Scientist: The binder covers a mostly helical surface of a phage tail assembly protein from Aquibium sp. ELW1220, where greasy patches sit beside acidic and polar residues. Here are the starting sequences.
Target: MARTVTINLREPIEHDGMVIAEVTVRSPKVRDLRAIDVEAGKDATEFDKGIVMASLLTGIPVEAVEEMGASDFAAVSEAVAGFMQAGAAPSSGAA
Starting binder: MSLDEEIKEILAERMPSVLEDDFRIVFYAIIATAGMKSNVKTIEDFKNFLREEISETEEPNRKEFLEIFLEKL

In silico complex, binder last:
């Protein structure tokens, strides 16, 4: 089962003539890390990888992610962190 | 070397497990947020960003991740 969080954008964005007023963030998978590296490219910064990651998890293009308001992107960051367990930092290696 | 790569290297050296799968995903989310929200030019700027996010975030897992990253820097 895929877990998702839907975020209503405080600042709707426009991409290709369409208004995006909400995004749905899915729970990351291990294969998403590989997809991030491939999509961002060898010389991508960690910032670039974060933008690519948000694009992959929301299904909207990188160009649209880059147009998001900073507080709306912070909400995406909260959704992503909510899928992970910080208090069990070593547990991610126990798979 | 760019600032975001420097941050990653410091974290990887001080807690290599911090940049394993789950932590790396959260790190990407946090570093991208820093790039969008603030004019972060130095490690100290990034630490200030982390302190601000810790006070503002309402997601307890995110708060704990932010606190861990700040502690290791």
């Amino acid at each position: 089962m895929a877990r998702t969080v839907t975020i209503n954008l405080r600042e709707p964005i426009e991409h290709d003539g369409m208004v995006i007023a909400e995004v749905t963030v899915r729970s990351p998978k291990v294969r998403d890390l590989r997809a991030i590296d491939v999509e961002a490219g060898k010389d991508a910064t960690e910032f670039d990888k974060g933008i690519v990651m948000a694009s992959l998890l929301t299904g909207i293009p990188v160009e649209a992610v880059e147009e998001m308001g900073a507080s709306d992107f912070a909400a995406v960051s909260e959704a992503v962190a909510g899928f992970m367990q910080a208090g069990a930092a070593p547990s991610s290696g126990a798979a | 070397m760019s600032l975001d790569e420097e941050i990653k290297e410091i974290l990887a050296e001080r807690m290599p497990s911090v940049l394993e799968d789950d932590f790396r995903i959260v790190f990407y989310a946090i570093i991208a947020t820093a790039g969008m929200k603030s004019n972060v030019k130095t490690i100290e700027d990034f630490k200030n960003f982390l302190r601000e996010e810790i006070s503002e975030t309402e997601e307890p897992n995110r708060k704990e991740f932010l606190e861990i990253f700040l502690e290791k820097l």
Which parts of the binder meet that surface?

Colleague: Helix 2 crosses the middle, with Ile25, Tyr28, Ala32 and Met36 over the target's Leu33, Met53, Phe47 and Phe73. Helix 1 brings Asp4 and Lys8 to the target's Glu46, and helix 4 covers the stretch from Ser77 to Ala86. The structures, and every verdict on whether a substitution helps, hurts or leaves binding alone, are computed, not measured.

Scientist: Take the mutant with Tyr28 to Arg and Met36 to Val in helix 2, plus Glu59 to Gln in the loop before helix 4. How does it fare?

Colleague: It is predicted to bind much more weakly than the starting design, which remains the best design so far. There, Tyr28 lies against the target's Ile36, Lys49 and Met53, Met36 against its Phe47, Ala70 and Phe73, and Glu59 against its Glu78 and Gly82. The mutant has no reliable modelled placement, so its own contacts can't be read. Arginine probably suits the greasy neighbors of Tyr28 poorly, but the three substitutions can't be separated.

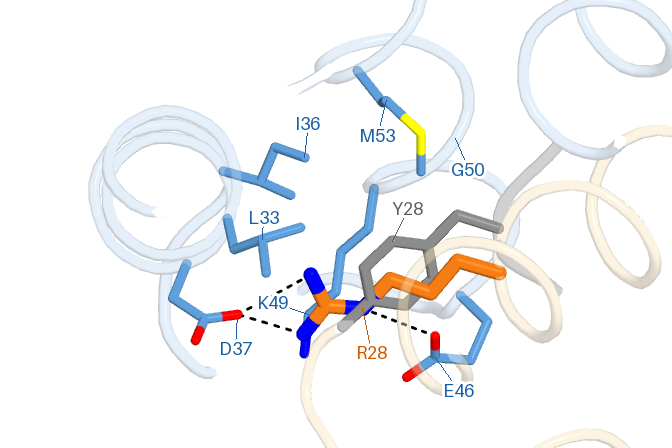
Close-up of Tyr28 to Arg, old side chain gray and new one orange, with the target's Leu33, Ile36, Asp37, Glu46, Lys49, Gly50 and Met53 in blue. Dashes in these pictures mark polar contacts in a single prediction; the text follows the consensus of the predictions, so the two can differ.

Scientist: What about Val26 to Ile in helix 2 together with Glu59 to Lys in the loop?

Colleague: This pair is predicted to weaken binding by a large margin, so neither substitution is kept. Val26 touches the target's Ala81 and Met84, and Glu59 its Glu78 and Gly82. Again the model can't settle on a pose. By charge alone, lysine should suit the target's Glu78, so the contacts don't explain the loss.

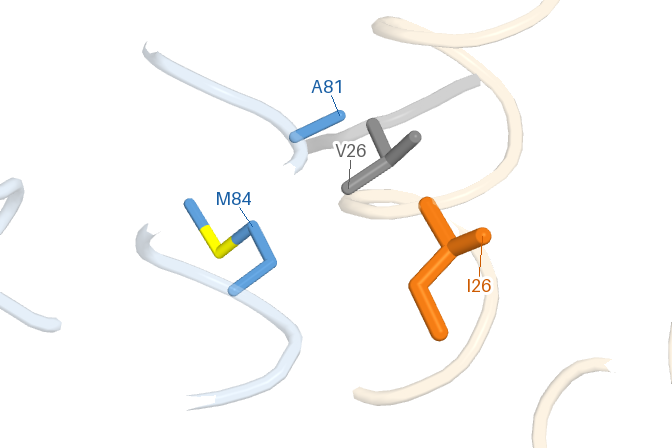
Close-up of Val26 to Ile, with the target's Ala81 and Met84.

Scientist: And Thr57 to His alone, in the same loop?

Colleague: Binding is predicted to be badly impaired, and the best design so far is unchanged. Thr57 hydrogen-bonds to the target's Glu78; His57 still touches that residue but loses the bond. The whole pose shifts: Arg62 loses its contact and hydrogen bond with the target's Ser77, and Glu64 leaves its Ala86. The larger histidine may not fit where threonine did.

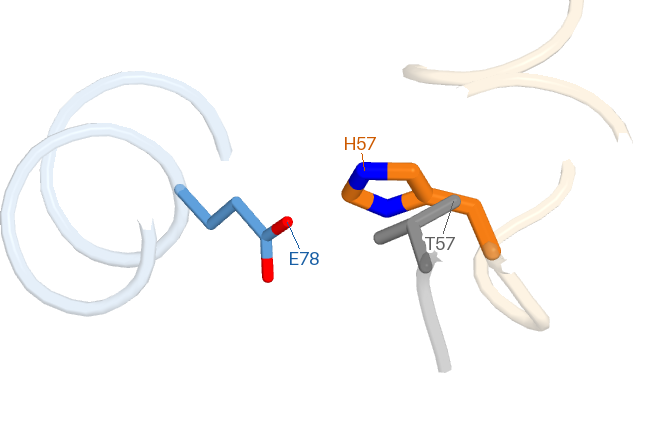
Close-up of Thr57 to His, with the target's Glu78.

Scientist: Next, Asp22 to Thr and Tyr28 to Gly in helix 2, with Glu59 to Asn in the loop.

Colleague: That mutant is predicted to bind far worse, and it is dropped. Asp22 rests on the target's Met84, while Tyr28 and Glu59 hold the contacts already described. No dependable pose replaces them. Glycine has no side chain to fill the tyrosine's place, a likely part of the loss, though not an isolated one.

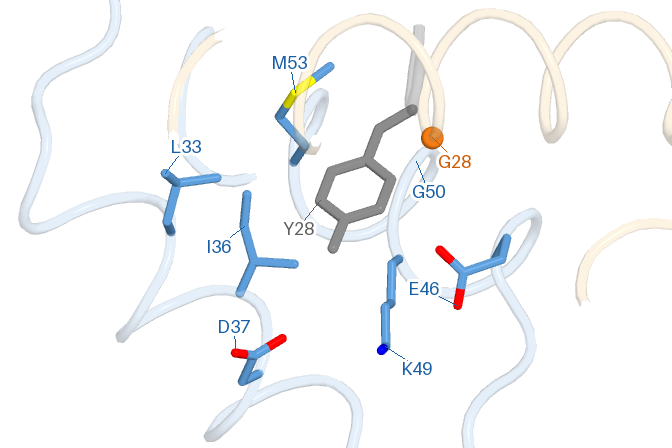
Close-up of Tyr28 to Gly, the variant laid onto the earlier design's pose, with the target's Leu33, Ile36, Asp37, Glu46, Lys49, Gly50 and Met53.

Scientist: Then Asp22 to Asn and Phe27 to Val in helix 2, with Arg62 to Pro in helix 4?

Colleague: It is predicted to bind much more weakly, so the best design so far stands. Phe27 leans on the target's Glu46. Arg62 hydrogen-bonds to the target's Ser77 and also covers its Glu78 and Ala81. The mutant's placement is too uncertain to read. Proline is probably too small to cover what arginine covers, but three substitutions share the result.

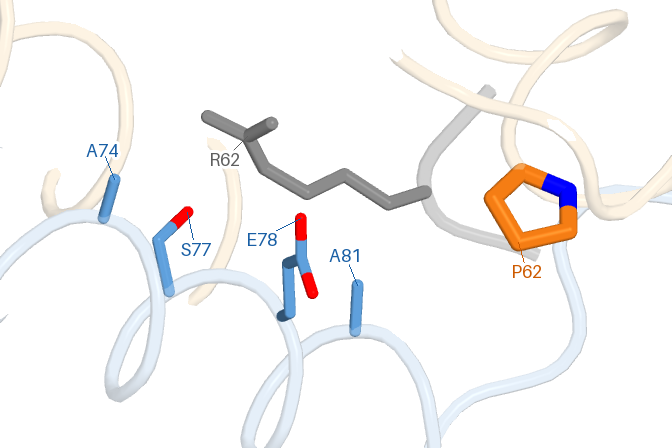
Close-up of Arg62 to Pro, the variant laid onto the earlier design's pose, with the target's Ala74, Ser77, Glu78 and Ala81.

Scientist: How about Lys8 to Phe in helix 1 with Phe23 to Leu in helix 2?

Colleague: A large drop in binding is predicted, and the pair is not carried forward. Lys8 forms a salt bridge with the target's Glu46, despite sitting near the like-charged Lys49. Phe23 only grazes the target's Ala86 and Ala89. The new pose is unclear, but phenylalanine has no charge to offer Glu46, which may account for some of the damage.

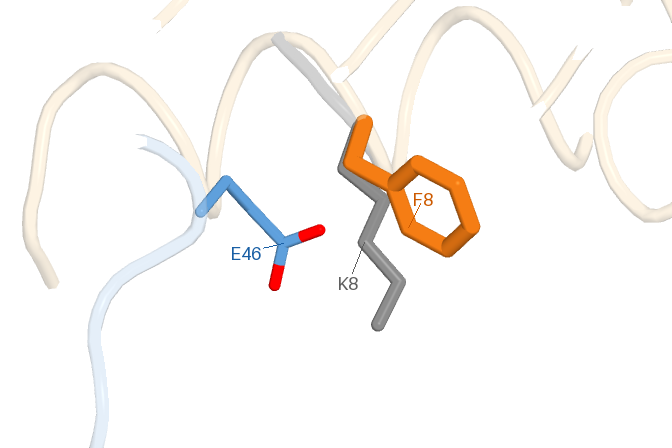
Close-up of Lys8 to Phe, the variant laid onto the earlier design's pose, with the target's Glu46.

Scientist: And Asp4 to Ser in helix 1 with Glu59 to Asn in the loop?

Colleague: Those substitutions are predicted to impair binding severely, and both are set aside. The Asp4 side chain hydrogen-bonds to the backbone of the target's Glu46 and Phe47. No trustworthy pose shows what Ser4 does. Serine is smaller and uncharged, so it may not replace aspartate there, but Glu59 changes too.

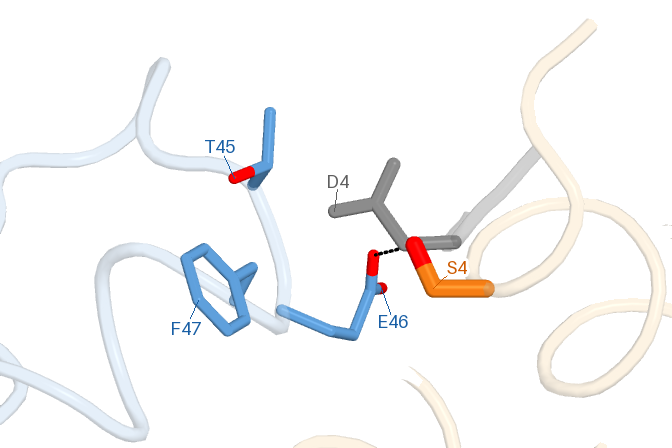
Close-up of Asp4 to Ser, with the target's Thr45, Glu46 and Phe47.

Scientist: Now three in helix 4: Arg62 to Tyr, Glu64 to Ser and Phe65 to Trp.

Colleague: This mutant is predicted to strengthen binding and becomes the best design so far. Tyr62 covers the same target residues as Arg62, Ser77, Glu78 and Ala81, without the hydrogen bond. Trp65 stays against the target's Ala86 and gains a hydrogen bond to the backbone of Met84. Ser64 gives up a hydrogen bond to the backbone of Gly87. In helix 2, Thr33 and the backbone of Ala29 now both hydrogen-bond to the target's Ser77. Tryptophan is aromatic yet can hydrogen-bond, which may help, but the three substitutions share the credit.

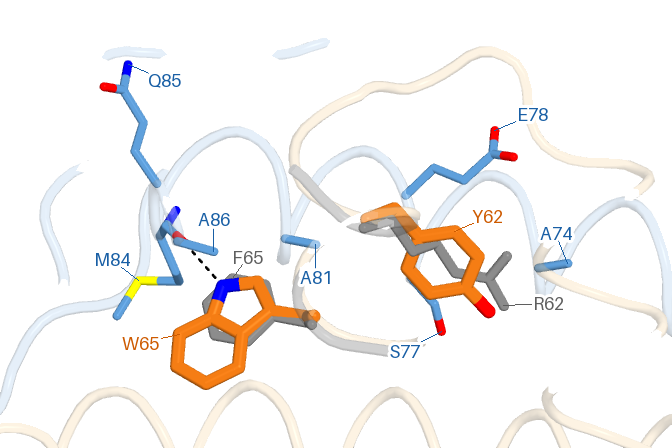
Close-up of Arg62 to Tyr and Phe65 to Trp, with the target's Ala74, Ser77, Glu78, Ala81, Met84, Gln85 and Ala86.

Scientist: On that design, what do Phe27 to Ile and Ala29 to Leu do in helix 2?

Colleague: They are predicted to make it bind worse, so they are not kept. Ile27 loses the contact with the target's Glu46. Leu29 reaches the target's Met53, Ala54 and Phe73, which alanine did not, but the backbone hydrogen bond to Ser77 disappears. Lys8 also loses its salt bridge with Glu46. The bulk of leucine may disturb the fit, though the pair can't be split.

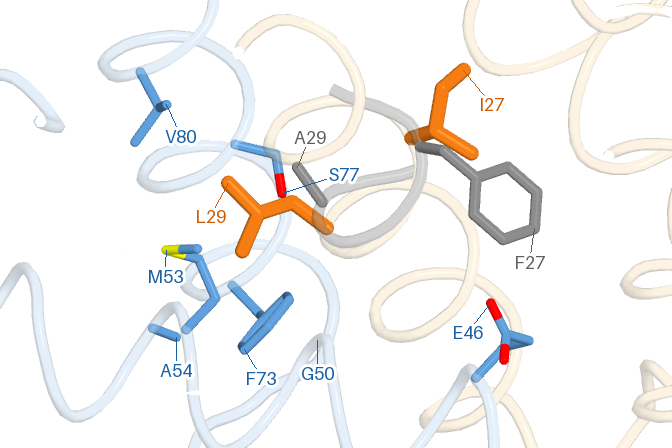
Close-up of Ala29 to Leu and Phe27 to Ile, with the target's Glu46, Gly50, Met53, Ala54, Phe73, Ser77 and Val80.

Scientist: Consider Glu13 to Ser in helix 1 with Ala32 to Gly in helix 2.

Colleague: The pair is predicted to improve binding, and both are carried forward in the new best design so far. Position 13 has no steady target contact before or after. Ala32 sits against the target's Phe47, Gly50 and Phe73, which Gly32 merely grazes. Asp4 also loses its hydrogen bond to the backbone of Phe47. Contacts are mostly lost, so they don't explain the gain.

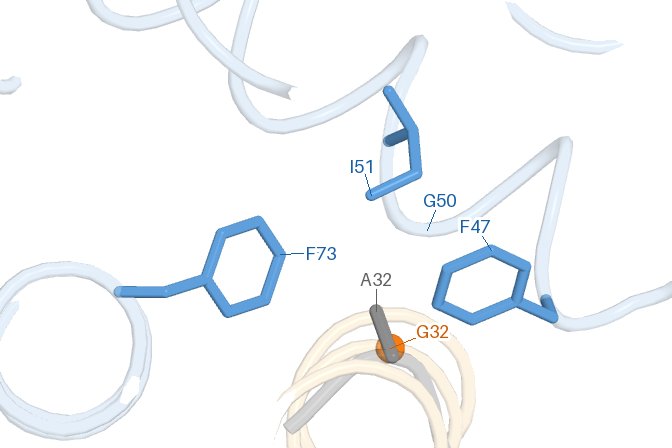
Close-up of Ala32 to Gly, with the target's Phe47, Gly50, Ile51 and Phe73.

Scientist: And Leu66 to Ala alone, in helix 4?

Colleague: Binding is predicted to stay about the same, and the substitution is not adopted. Neither side chain has steady contact with the target, which fits the lack of effect.

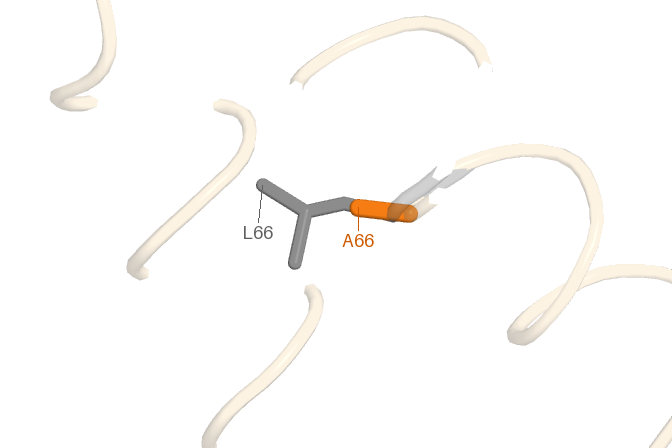
Close-up of Leu66 to Ala, with no target residue close enough to be drawn.

Scientist: Then Asp4 to Glu in helix 1, Gly32 to Ala in helix 2 and Trp65 to Phe in helix 4.

Colleague: It is predicted to bind far more weakly, leaving the best design so far in place. Glu4 touches the target's Glu46 and Phe47 but loses the hydrogen bond to Glu46's backbone. Ala32 regains its contacts with Phe47, Gly50 and Phe73. Phe65 meets the target's Ala81 and Met84, without tryptophan's hydrogen bond to Met84's backbone. A phenylalanine side chain cannot make that bond, a plausible cost, but nothing isolates it.

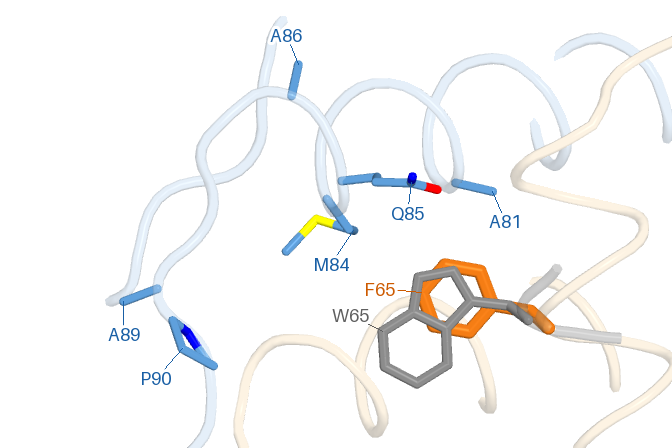
Close-up of Trp65 to Phe, with the target's Ala81, Met84, Gln85, Ala86, Ala89 and Pro90.

Scientist: What does Leu19 to Ser do, alone in the loop between helices 1 and 2?

Colleague: It is predicted to bind more tightly, and this mutant is the new best design so far. Leu19 touches the target's Ala89; Ser19 has no steady contact. Elsewhere Trp65 gains the target's Met84, while Met36 loses its Ala70. Polar serine may simply suit a loop better than greasy leucine, but the contacts don't settle it.

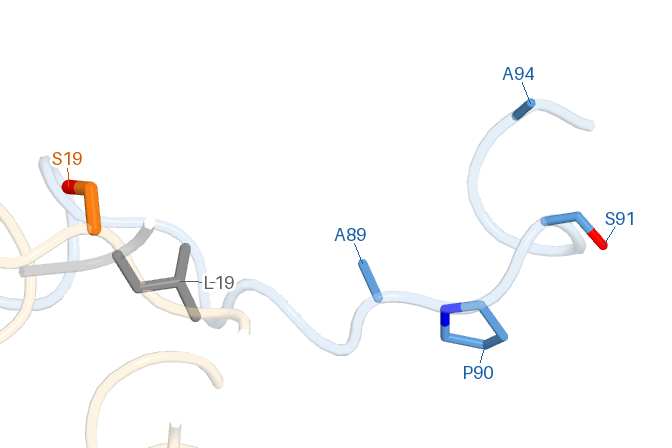
Close-up of Leu19 to Ser, with the target's Ala89, Pro90, Ser91 and Ala94.

Scientist: Next, Glu53 to Arg in helix 3 with Glu59 to Pro in the loop.

Colleague: Binding is predicted to suffer greatly, and neither is kept. Position 53 only brushes the target's Ala74 either way, and Pro59 still touches its Glu78. But Thr57 loses its hydrogen bond to Glu78, and Tyr28 loses the target's Leu33. Losing the Thr57 bond may matter, as it may with His57, though which substitution is responsible stays open.

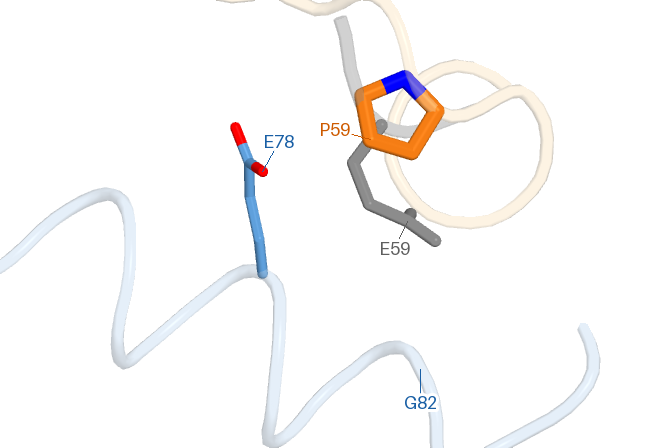
Close-up of Glu59 to Pro, with the target's Glu78 and Gly82.

Scientist: And Thr33 to Ile alone, in helix 2?

Colleague: That one is predicted to weaken binding greatly, so threonine stays. Thr33 touches the target's Phe73 and Ala74 and hydrogen-bonds to its Ser77. Ile33 touches Ala74, Ser77 and Glu78, but its side chain cannot hydrogen-bond, a likely cause. Ala29's backbone bond to Ser77 and Asp4's bond to Glu46's backbone go as well.

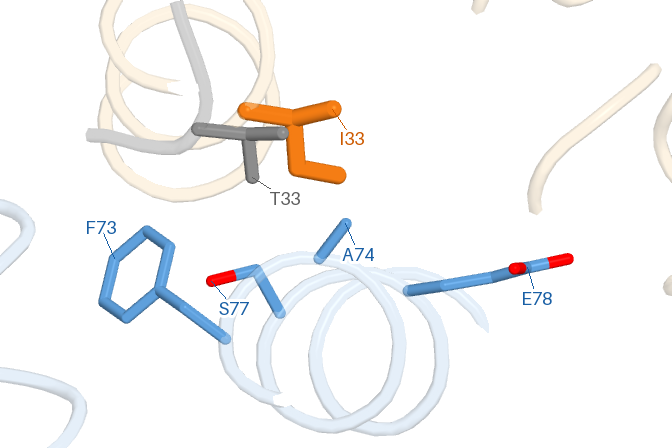
Close-up of Thr33 to Ile, with the target's Phe73, Ala74, Ser77 and Glu78.

Scientist: How do Asp21 to Gln and Met36 to Gly do, both in helix 2?

Colleague: Together they are predicted to bind worse, and the best design so far is kept. Gln21 still touches the target's Leu33, as Asp21 does. Met36 covers the target's Ile51 and Phe73, whereas Gly36 just skims its Ala70. The missing methionine side chain is the likelier problem, but that remains an inference from a pair.

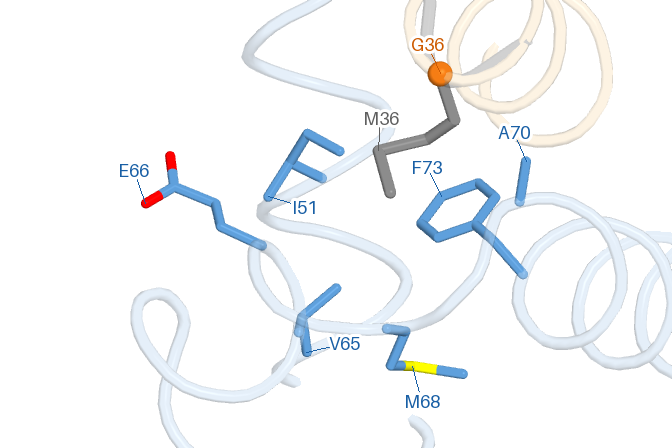
Close-up of Met36 to Gly, with the target's Ile51, Val65, Glu66, Met68, Ala70 and Phe73.

Scientist: And Thr33 to Asn alone?

Colleague: It is predicted to impair binding, so it is not adopted. Asn33 still touches the target's Phe73, Ala74 and Ser77, but the hydrogen bond to Ser77 is gone. Asparagine is polar enough to form one, so its larger size may be what spoils the fit.

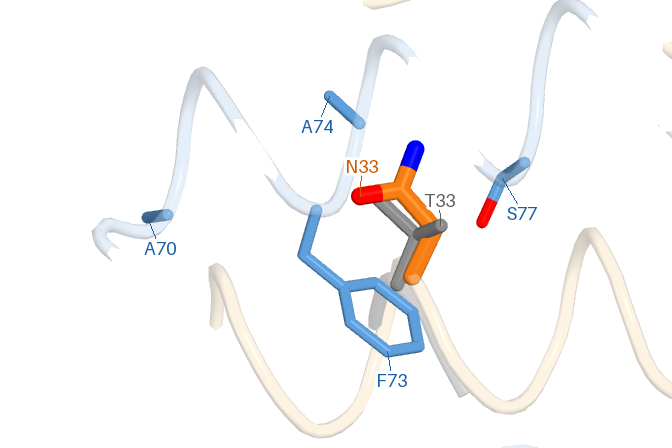
Close-up of Thr33 to Asn, with the target's Ala70, Phe73, Ala74 and Ser77.

Scientist: Which design comes out on top?

Colleague: The Leu19 to Ser mutant, which also carries Glu13 to Ser, Ala32 to Gly, Arg62 to Tyr, Glu64 to Ser and Phe65 to Trp. It is predicted to bind much more tightly than the starting design.
Final binder: MSLDEEIKEILASRMPSVSEDDFRIVFYAIIGTAGMKSNVKTIEDFKNFLREEISETEEPNYKSWLEIFLEKL

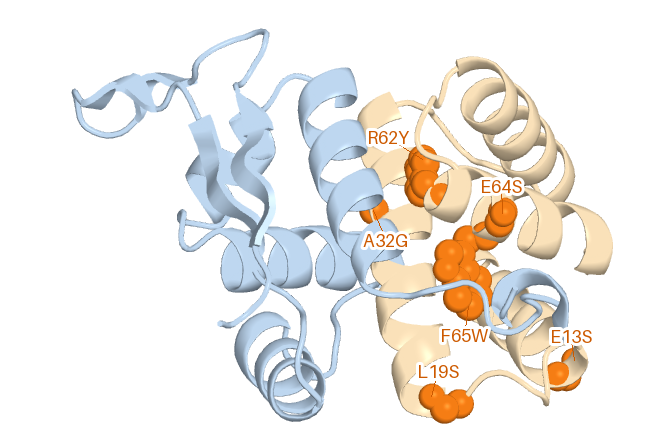
The whole final complex, target pale blue and binder pale orange, with the side chains that differ from the start as orange spheres.

Scientist: So what does this target want from a binder?

Colleague: The clearest lessons come from substitutions made alone. The predictions favor threonine at 33, beside the target's Ser77, and at 57, beside its Glu78: small side chains that can hydrogen-bond. Avoid isoleucine or asparagine at 33 and histidine at 57. Serine is favored over leucine at 19, and position 66 tolerates alanine.

The rest is less certain, because those edits came in groups. The predictions favor broad, largely nonpolar side chains at 28 and 36, over the target's greasy helices, and aromatic ones at 62 and 65, where tryptophan can also bond to Met84's backbone. Near the target's Glu46, they favor keeping Asp4, which bonds to the backbone, and Lys8, which offers the opposite charge. Glycine at 32 belongs to a better design, and leucine at 29 to a worse one. Every replacement of Glu59 sits in a mutant predicted to bind much more weakly, so keeping it is prudent, though it is never tested alone.